Student: The target is an anti-sigma factor antagonist from Chloroflexota, possibly one domain of it.
Target sequence: MQITQHAVDEQTMVIALDGILNATTADQLKQTFHQVAEAGTRTVVLDMSKVHFIDSAGLAALIAGSKMLGGGNQCLQIAGLQPQAQMLFKLTMFDKVFGVHADVASALKACRR
Starting binder, 67 residues: SNKELLKVRALVLYIMEYRRKKGVSIEEVKEDMKEIIDFQEENGLIEDKEEVLEVAFEVLDEVEEEQ

In silico complex, binder last:
């Protein structure tokens, strides 16, 4: 899984994922969340538009990332869910906890409010 | 509520279909489900964590036995 990141400002990071989010790649994502949180990031927009599959370990990694960012519902914003991930967000009700957006631009607008 | 139990049942069945194909252990899935359900309770999404967890583990064990 490829992870890219780019800072929008001192407290907001866009993290883009490309690949499958499973037990092996979940650790890679958790390390990324930990690093950006230690650097002072308070809000992450997670671009999942290139994530074709997520399992239970991937879902747990999102929980861990949210807690590392301070545990607020607004700290982790999700952009571009594909149909498989969207189904899991609905079943877990994560769509009621995390901000879910069609694209990164929409997610960033929500962060600035 | 019945909606909460139906959702966790569907989630477990979906996850176990993937596990069967990829060889992920039931113990790993149980740990993940506990984290997910704890998070749901912490955010007010479910009323009875113990009931939801019990259903999740019963479905997991039933699917494992049928294999």
């Amino acid at each position: 899984m490829q992870i890219t990141q780019h800072a929008v400002d001192e407290q907001t990071m866009v993290i883009a994922l490309d690949g499958i989010l499973n037990a092996t790649t979940a650790d890679q994502l958790k390390q990324t969340f930990h690093q950006v949180a230690e650097a002072g990031t308070r809000t992450v927009v997670l671009d999942m538009s290139k994530v074709h599959f997520i399992d239970s370990a991937g879902l747990a990694a999102l929980i861990a990332g949210s807690k590392m960012l301070g545990g607020g519902n607004q700290c982790l914003q999700i952009a571009g869910l594909q149909p498989q991930a969207q189904m899991l967000f609905k079943l877990t009700m994560f769509d009621k906890v995390f901000g879910v957006h069609a694209d990164v631009a929409s997610a960033l607008k929500a962060c600035r409010r | 509520s019945n909606k909460e139990l139906l959702k966790v049942r569907a989630l477990v069945l979906y996850i176990m279909e993937y596990r069967r194909k990829k060889g992920v252990s039931i113990e790993e899935v149980k740990e993940d489900m506990k984290e997910i359900i704890d998070f749901q309770e912490e955010n007010g999404l479910i009323e009875d964590k113990e009931e939801v967890l019990e259903v999740a583990f019963e479905v997991l064990d039933e699917v494992e036995e049928e294999q």

Tutor: Every structure and every effect discussed here is computed by a structure prediction model; none has been confirmed by experiment.

Student: The starting binder is the reference. Take E27->S/E64->L, on the binder's helices 2 and 3. Neither glutamate has a steady contact with the target. Is this variant predicted to bind the target less effectively?

Tutor: No; it is predicted to be about equally effective, so the reference stays as it is. S27 and L64 don't reach the target either. The binder's Y14 loses its H-bond to the target's Q84, with no visible cost to the prediction. Both edits sit away from the interface, which probably explains why so little changes.

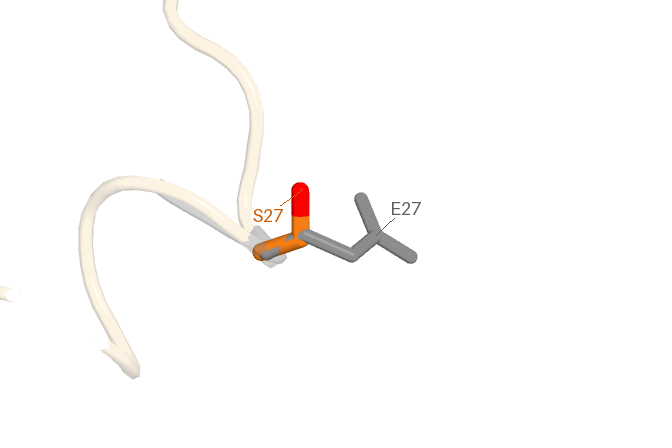
E27->S on the binder, old side chain gray and new one orange, with no target residue close enough to be drawn. Dashes in these pictures mark polar contacts in a single prediction; the description keeps to bonds found in a majority of the models.

Student: Next, K3->E/E4->Q/I15->V, all on helix 1. K3 and E4 touch nothing steady on the target, while I15 packs against the target's S56. Briefly: this variant and predicted binding?

Tutor: No real effect, and the reference is unchanged. E3 and Q4 stay clear of the target, and V15 still packs against S56. Valine is slightly smaller than isoleucine but just as greasy, which likely lets it do the same job.

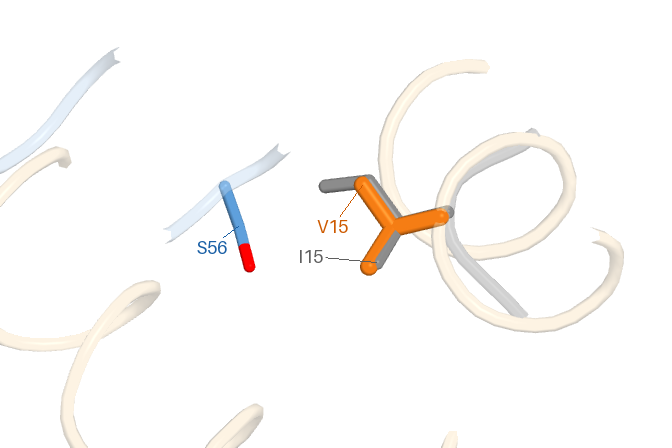
I15->V on the binder, beside the target's S56.

Student: Now Y18->K/L45->R/I46->N. Y18, on helix 1, packs against the target's F53 and D55. L45, in the loop after helix 2, packs against M93, K96 and V97, and its neighbor I46 only grazes M93. Label this variant as gain, loss or neutral for predicted binding.

Tutor: Loss, and a large one, so none of these edits is kept. The model no longer settles on a reliable pose, so the new side chains' contacts can't be read. One likely contributor is L45->R, which swaps a greasy side chain for a positive one close to the target's own positive K96. The three edits came together, so their shares can't be separated.

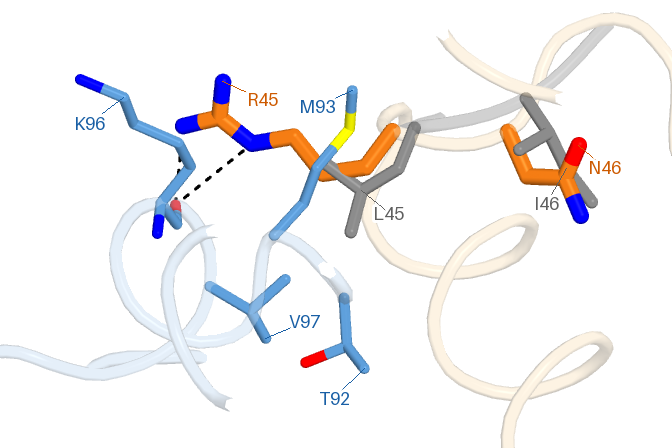
L45->R and I46->N on the binder, near the target's T92, M93, K96 and V97.

Student: Consider I36->Y/E42->Y/L45->P. On helix 2, I36 packs against the target's L59, T92 and F94, and E42 forms a salt bridge with K67. L45 has the loop contacts already described. Is this variant predicted to be less effective at binding?

Tutor: Yes, far less effective, and the reference stands. Again the predicted pose is unreliable, so there are no new contacts to interpret. Tyrosine is much bulkier than isoleucine, so Y36 may not fit where I36 did. That is only an inference, since E42 and L45 change in the same variant.

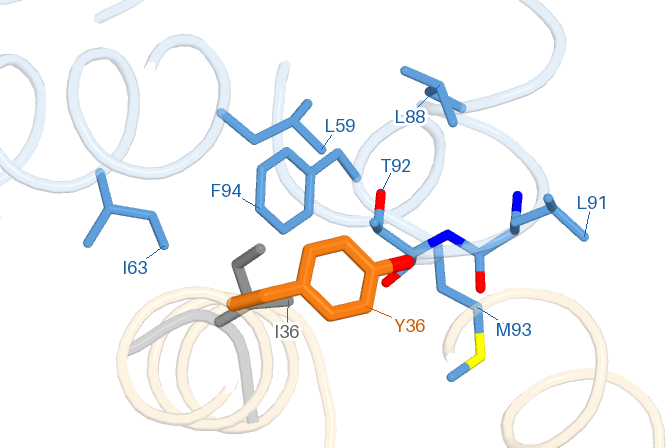
I36->Y, with the variant laid onto the earlier design's pose, near target residues including L59, I63, T92 and F94.

Student: What about L11->E/Y14->F/F39->Y? On helix 1, L11 packs against the target's L91 and T92, and Y14 packs against Q84, M87 and L88 while H-bonding to Q84. On helix 2, F39 packs against I63, F94, V97 and F98. Briefly: this variant and predicted binding?

Tutor: It impairs it badly, and the reference is kept. The binder shifts in its pose. E11 and F14 have no steady target contact, and I15 and Y18 lose theirs with S56 and F53. Y39 does well locally: it keeps all of F39's contacts, adds K67 and H-bonds to the target's S66. That doesn't rescue the variant. A likely factor is the negative charge at position 11, where a greasy side chain had packed against L91.

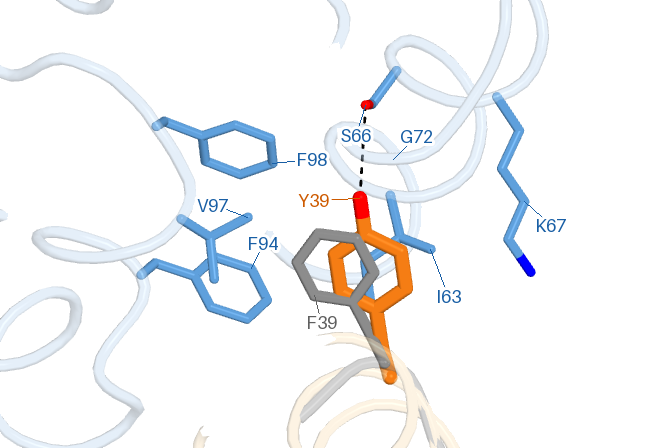
F39->Y on the binder, near the target's I63, S66, K67, F94, V97 and F98.

Student: Then Y14->S/D32->T. Y14 has the contacts just given. D32, on helix 2, H-bonds to the target's S56 and to the backbone of A57, and packs against both. Gain, loss or neutral for predicted binding?

Tutor: Loss, again a large one, and neither edit is carried forward. S14 merely brushes L88 and L91, and its H-bond to Q84 is gone. T32 keeps the H-bond to S56 but loses A57 altogether. Serine is probably too small to replace the broad contact of a tyrosine. How much of the loss belongs to position 32 can't be told from this pair.

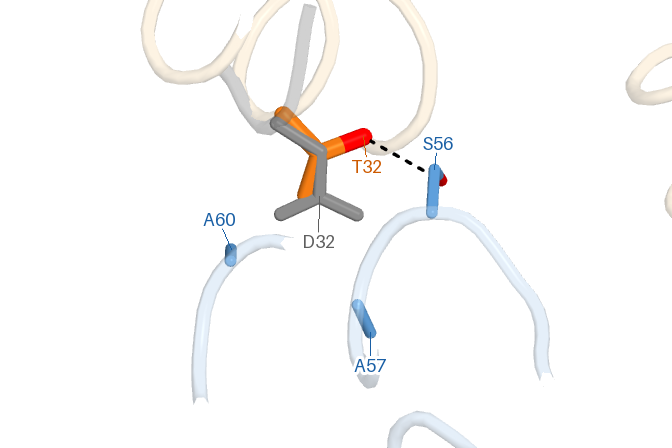
D32->T on the binder, near the target's S56, A57 and A60.

Student: Try L11->F/Y14->M/I36->R. All three old residues touch the target: L11 at L91 and T92, Y14 around Q84, M87 and L88, and I36 at L59, T92 and F94. Is the variant predicted to bind less effectively?

Tutor: Yes, far less effectively, so the reference doesn't move. No reliable pose comes out, and the new contacts can't be judged. R36 would bring a long, charged side chain to a spot where isoleucine packs against the greasy L59 and F94, a likely mismatch. Still, the three edits share the blame as far as the predictions show.

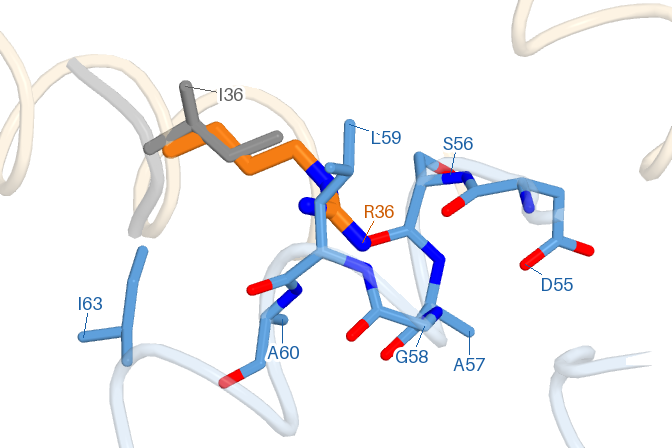
I36->R, with the variant laid onto the earlier design's pose, near target residues including S56, L59, A60 and I63.

Student: L5->V/M33->L comes next, one edit on helix 1 and one on helix 2. Neither old residue has a steady target contact. Briefly: this variant and predicted binding?

Tutor: No clear effect, and the reference remains. V5 and L33 also stay off the target. Each edit trades one greasy side chain for another of roughly similar size, which probably leaves the binder's own packing largely intact.

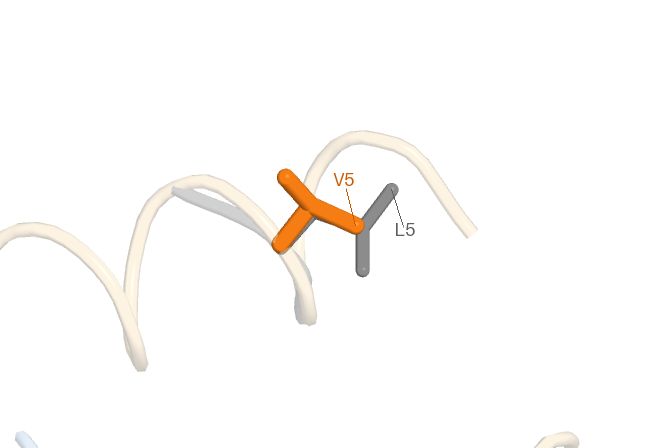
L5->V on the binder, with no target residue close enough to be drawn.

Student: Here is A10->T/F39->I. A10, on helix 1, packs against the target's L91. F39, on helix 2, packs against I63, F94, V97 and F98. Label the variant: predicted gain, loss or neutral?

Tutor: Neutral, so the reference is retained. T10 still packs against L91, and I39 keeps I63, F94 and V97 but drops F98. Elsewhere, D32 gains A60 and Q40 gains M93, while E42 loses its salt bridge with K67 and L45 loses V97. Isoleucine is still greasy, which likely suits this patch even without the aromatic ring. Notice that the prediction holds up without the salt bridge.

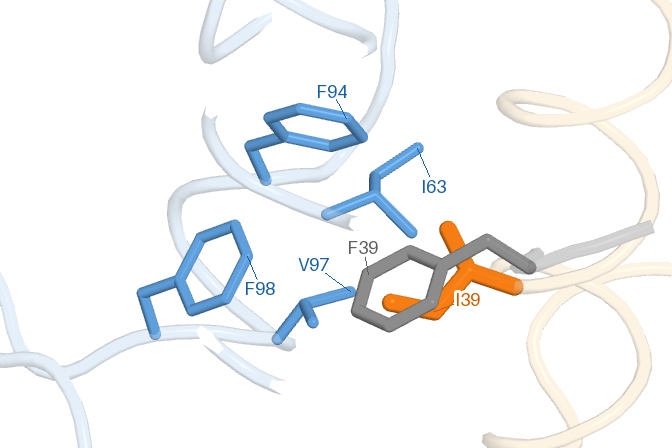
F39->I on the binder, near the target's I63, F94, V97 and F98.

Student: Now E4->Q/I15->V/R19->A on helix 1. E4 and R19 have no steady target contact; I15 packs against S56. Is this variant predicted to be less effective at binding?

Tutor: No, more effective. It becomes the new reference, so Q4, V15 and A19 are carried forward. V15 keeps S56, Q4 and A19 touch nothing on the target, and the binder's E35 now packs against A60. E4->Q/I15->V gave no clear change when it came with K3->E, so the gain may depend on R19->A, on leaving K3 alone, or on both. The contacts don't settle it.

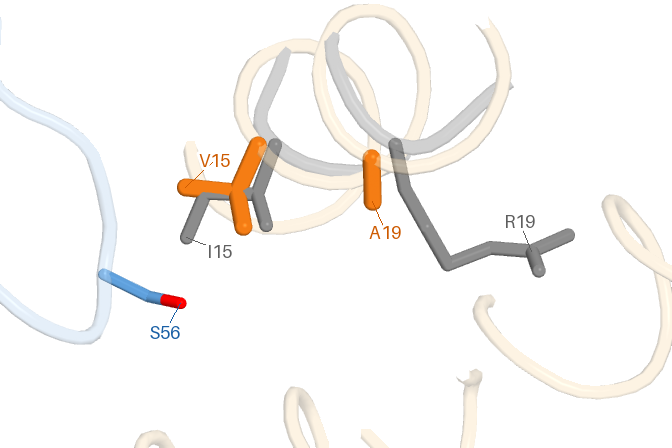
I15->V and R19->A on the binder, near the target's S56.

Student: From that new reference, take L13->R/E47->D. L13 is on helix 1 and E47 in the loop after helix 2, and neither has a steady target contact. Briefly: this variant and predicted binding?

Tutor: It improves it, and this variant becomes the reference, with R13 and D47 added to the earlier three edits. Neither new side chain reaches the target. E47->D keeps the negative charge, whereas L13->R replaces a greasy side chain with a positive one. That makes L13->R the bigger chemical change, but the contacts don't explain the gain, and the pair isn't tested apart.

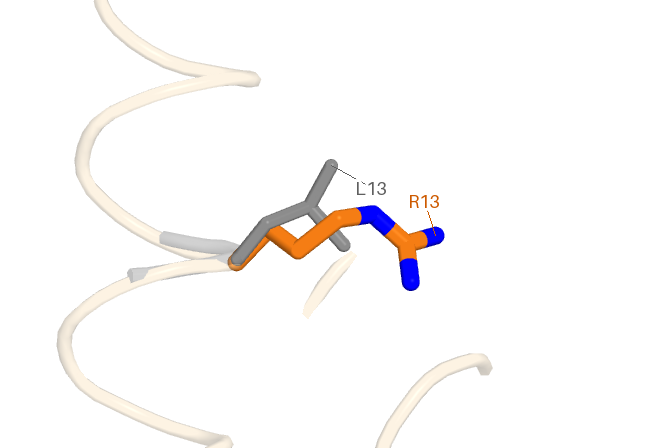
L13->R on the binder, with no target residue close enough to be drawn.

Student: E41->D/E65->A, on helices 2 and 3. Both glutamates are free of steady target contacts. Gain, loss or neutral for predicted binding?

Tutor: Neutral, and the reference stays. D41 and A65 have no steady target contact either. One edit keeps its negative charge and the other removes it, and away from the target neither seems to matter much.

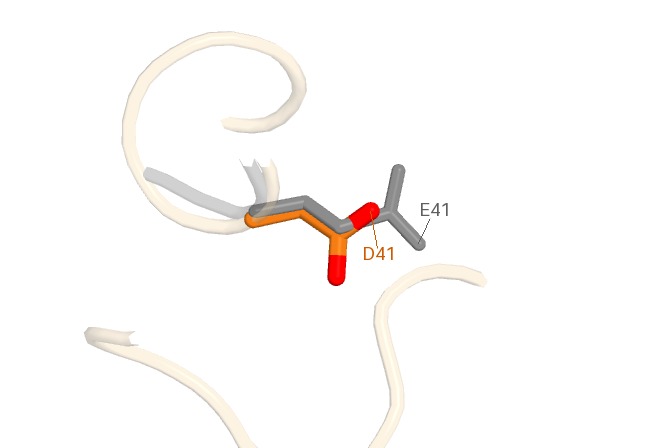
E41->D on the binder, with no target residue close enough to be drawn.

Student: K22->N/D48->S/L60->I, on helix 1, the loop and helix 3. None of the old residues has a steady target contact. Is the variant predicted to bind less effectively?

Tutor: No; about equally effective, with no change of reference. N22, S48 and I60 make no steady target contacts. Two charges disappear, but probably too far from the target to count for much.

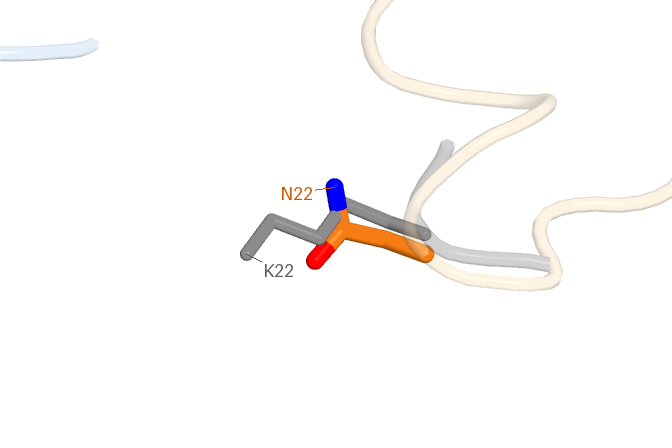
K22->N on the binder, with no target residue close enough to be drawn.

Student: R20->V/L53->V/E65->A puts one edit on helix 1 and two on helix 3, again at positions without steady target contacts. Briefly: this variant and predicted binding?

Tutor: No clear effect, and the reference is kept. The new side chains leave the interface alone. L53->V stays greasy, which likely helps the binder tolerate it.

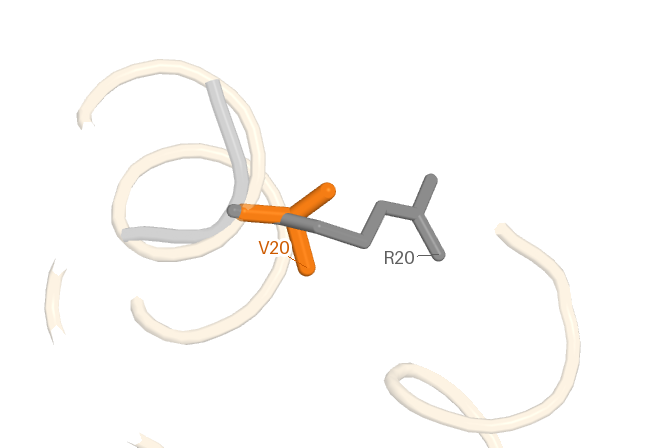
R20->V on the binder, with no target residue close enough to be drawn.

Student: I26->A/V52->A, on helices 2 and 3. Neither old residue has a steady contact with the target. Label it: predicted gain, loss or neutral?

Tutor: Loss, a plain one, and both edits are dropped. A26 and A52 don't touch the target, but I36 shifts its contacts, gaining S56 and losing I63. Alanine is much smaller than isoleucine or valine, so the likely reason is weaker packing inside the binder, which would support the interface less well. Which edit costs more is unknown.

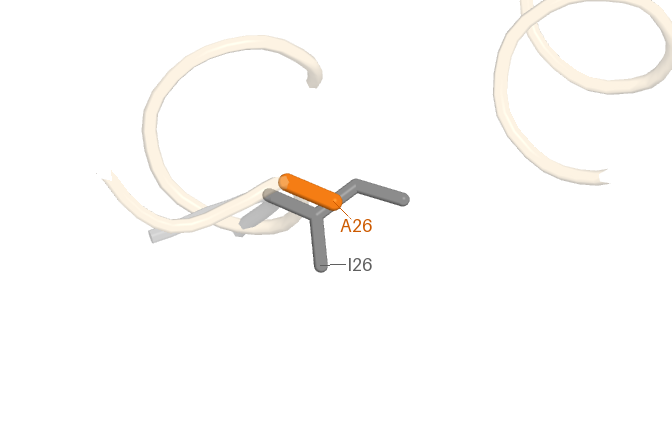
I26->A on the binder, with no target residue close enough to be drawn.

Student: V8->M/K22->N, both on helix 1 and both without steady target contacts in the reference. Is this variant predicted to be less effective at binding?

Tutor: No; about equally effective, so the reference holds. M8 and N22 stay off the target, though nearby K7 now packs against L91. That extra contact brings no clear predicted benefit.

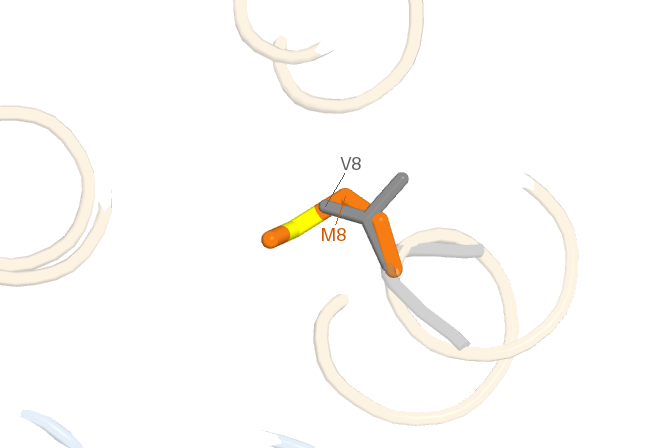
V8->M on the binder, with no target residue close enough to be drawn.

Student: V8->M/R9->K/E41->D, two edits on helix 1 and one on helix 2. None of the old residues has a steady target contact. Briefly: this variant and predicted binding?

Tutor: No clear effect, and the reference is unchanged. The new residues don't reach the target, and K7 again picks up L91. R9->K and E41->D both preserve charge, which fits the small response.

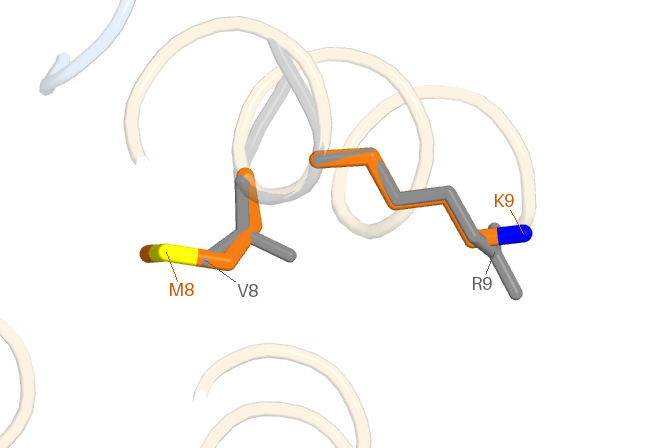
V8->M and R9->K on the binder, with no target residue close enough to be drawn.

Student: And E41->D/D48->S/E54->R, on helix 2, the loop and helix 3? These positions also lack steady target contacts. Gain, loss or neutral for predicted binding?

Tutor: Neutral, and the reference stays. K7 gains L91 here too, this time without V8->M. E54->R reverses a charge, but probably too far from the target to matter.

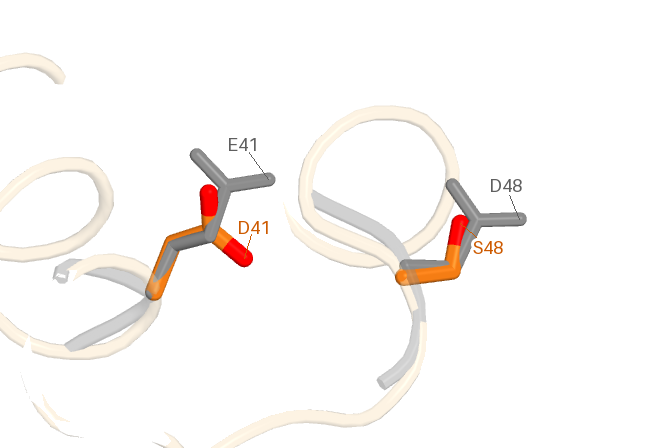
E41->D and D48->S on the binder, with no target residue close enough to be drawn.

Student: Which design is the overall best, then?

Tutor: The one carrying E4->Q/I15->V/R19->A and L13->R/E47->D. It is predicted to bind far better than the starting binder, with a confident pose.
Final binder: SNKQLLKVRALVRYVMEYARKKGVSIEEVKEDMKEIIDFQEENGLIDDKEEVLEVAFEVLDEVEEEQ

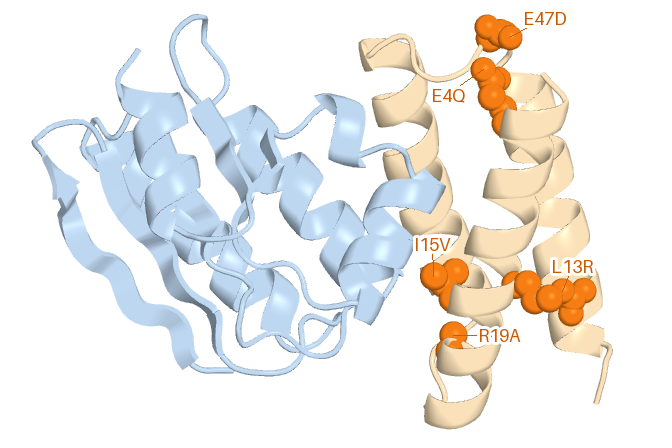
The whole final complex, target pale blue and binder pale orange, with the side chains that differ from the start as orange spheres.

Student: What does this target want from a binder?

Tutor: The predictions favor two binder helices with a mostly greasy face, plus a few well-placed polar groups. On helix 1, they favor leucine at 11 against L91 and T92, and tyrosine at 14, which packs around M87 and L88 and H-bonds to Q84. Every variant that replaces either one falls far behind, though always alongside other edits. Tyrosine at 18, against F53 and D55, looks worth keeping, on thinner evidence. Position 15 accepts isoleucine or valine, and position 10 tolerates alanine or threonine.

On helix 2, they favor aspartate at 32 for S56 and A57, and isoleucine at 36 between L59 and F94, where tyrosine and arginine both appear in failing variants. Position 39 wants a greasy side chain; phenylalanine and isoleucine both serve. Glutamate at 42 can pair with K67, but that salt bridge looks dispensable. In the loop, leucine at 45 suits M93 and V97, while arginine and proline there both come with large predicted losses.

What to avoid, then, is charge in the greasy patches, extra positive charge near K96, and shrinking side chains such as I26 and V52 that probably hold the binder together. Away from the interface, most edits change little, yet both predicted gains include edits there, so those positions are still worth exploring.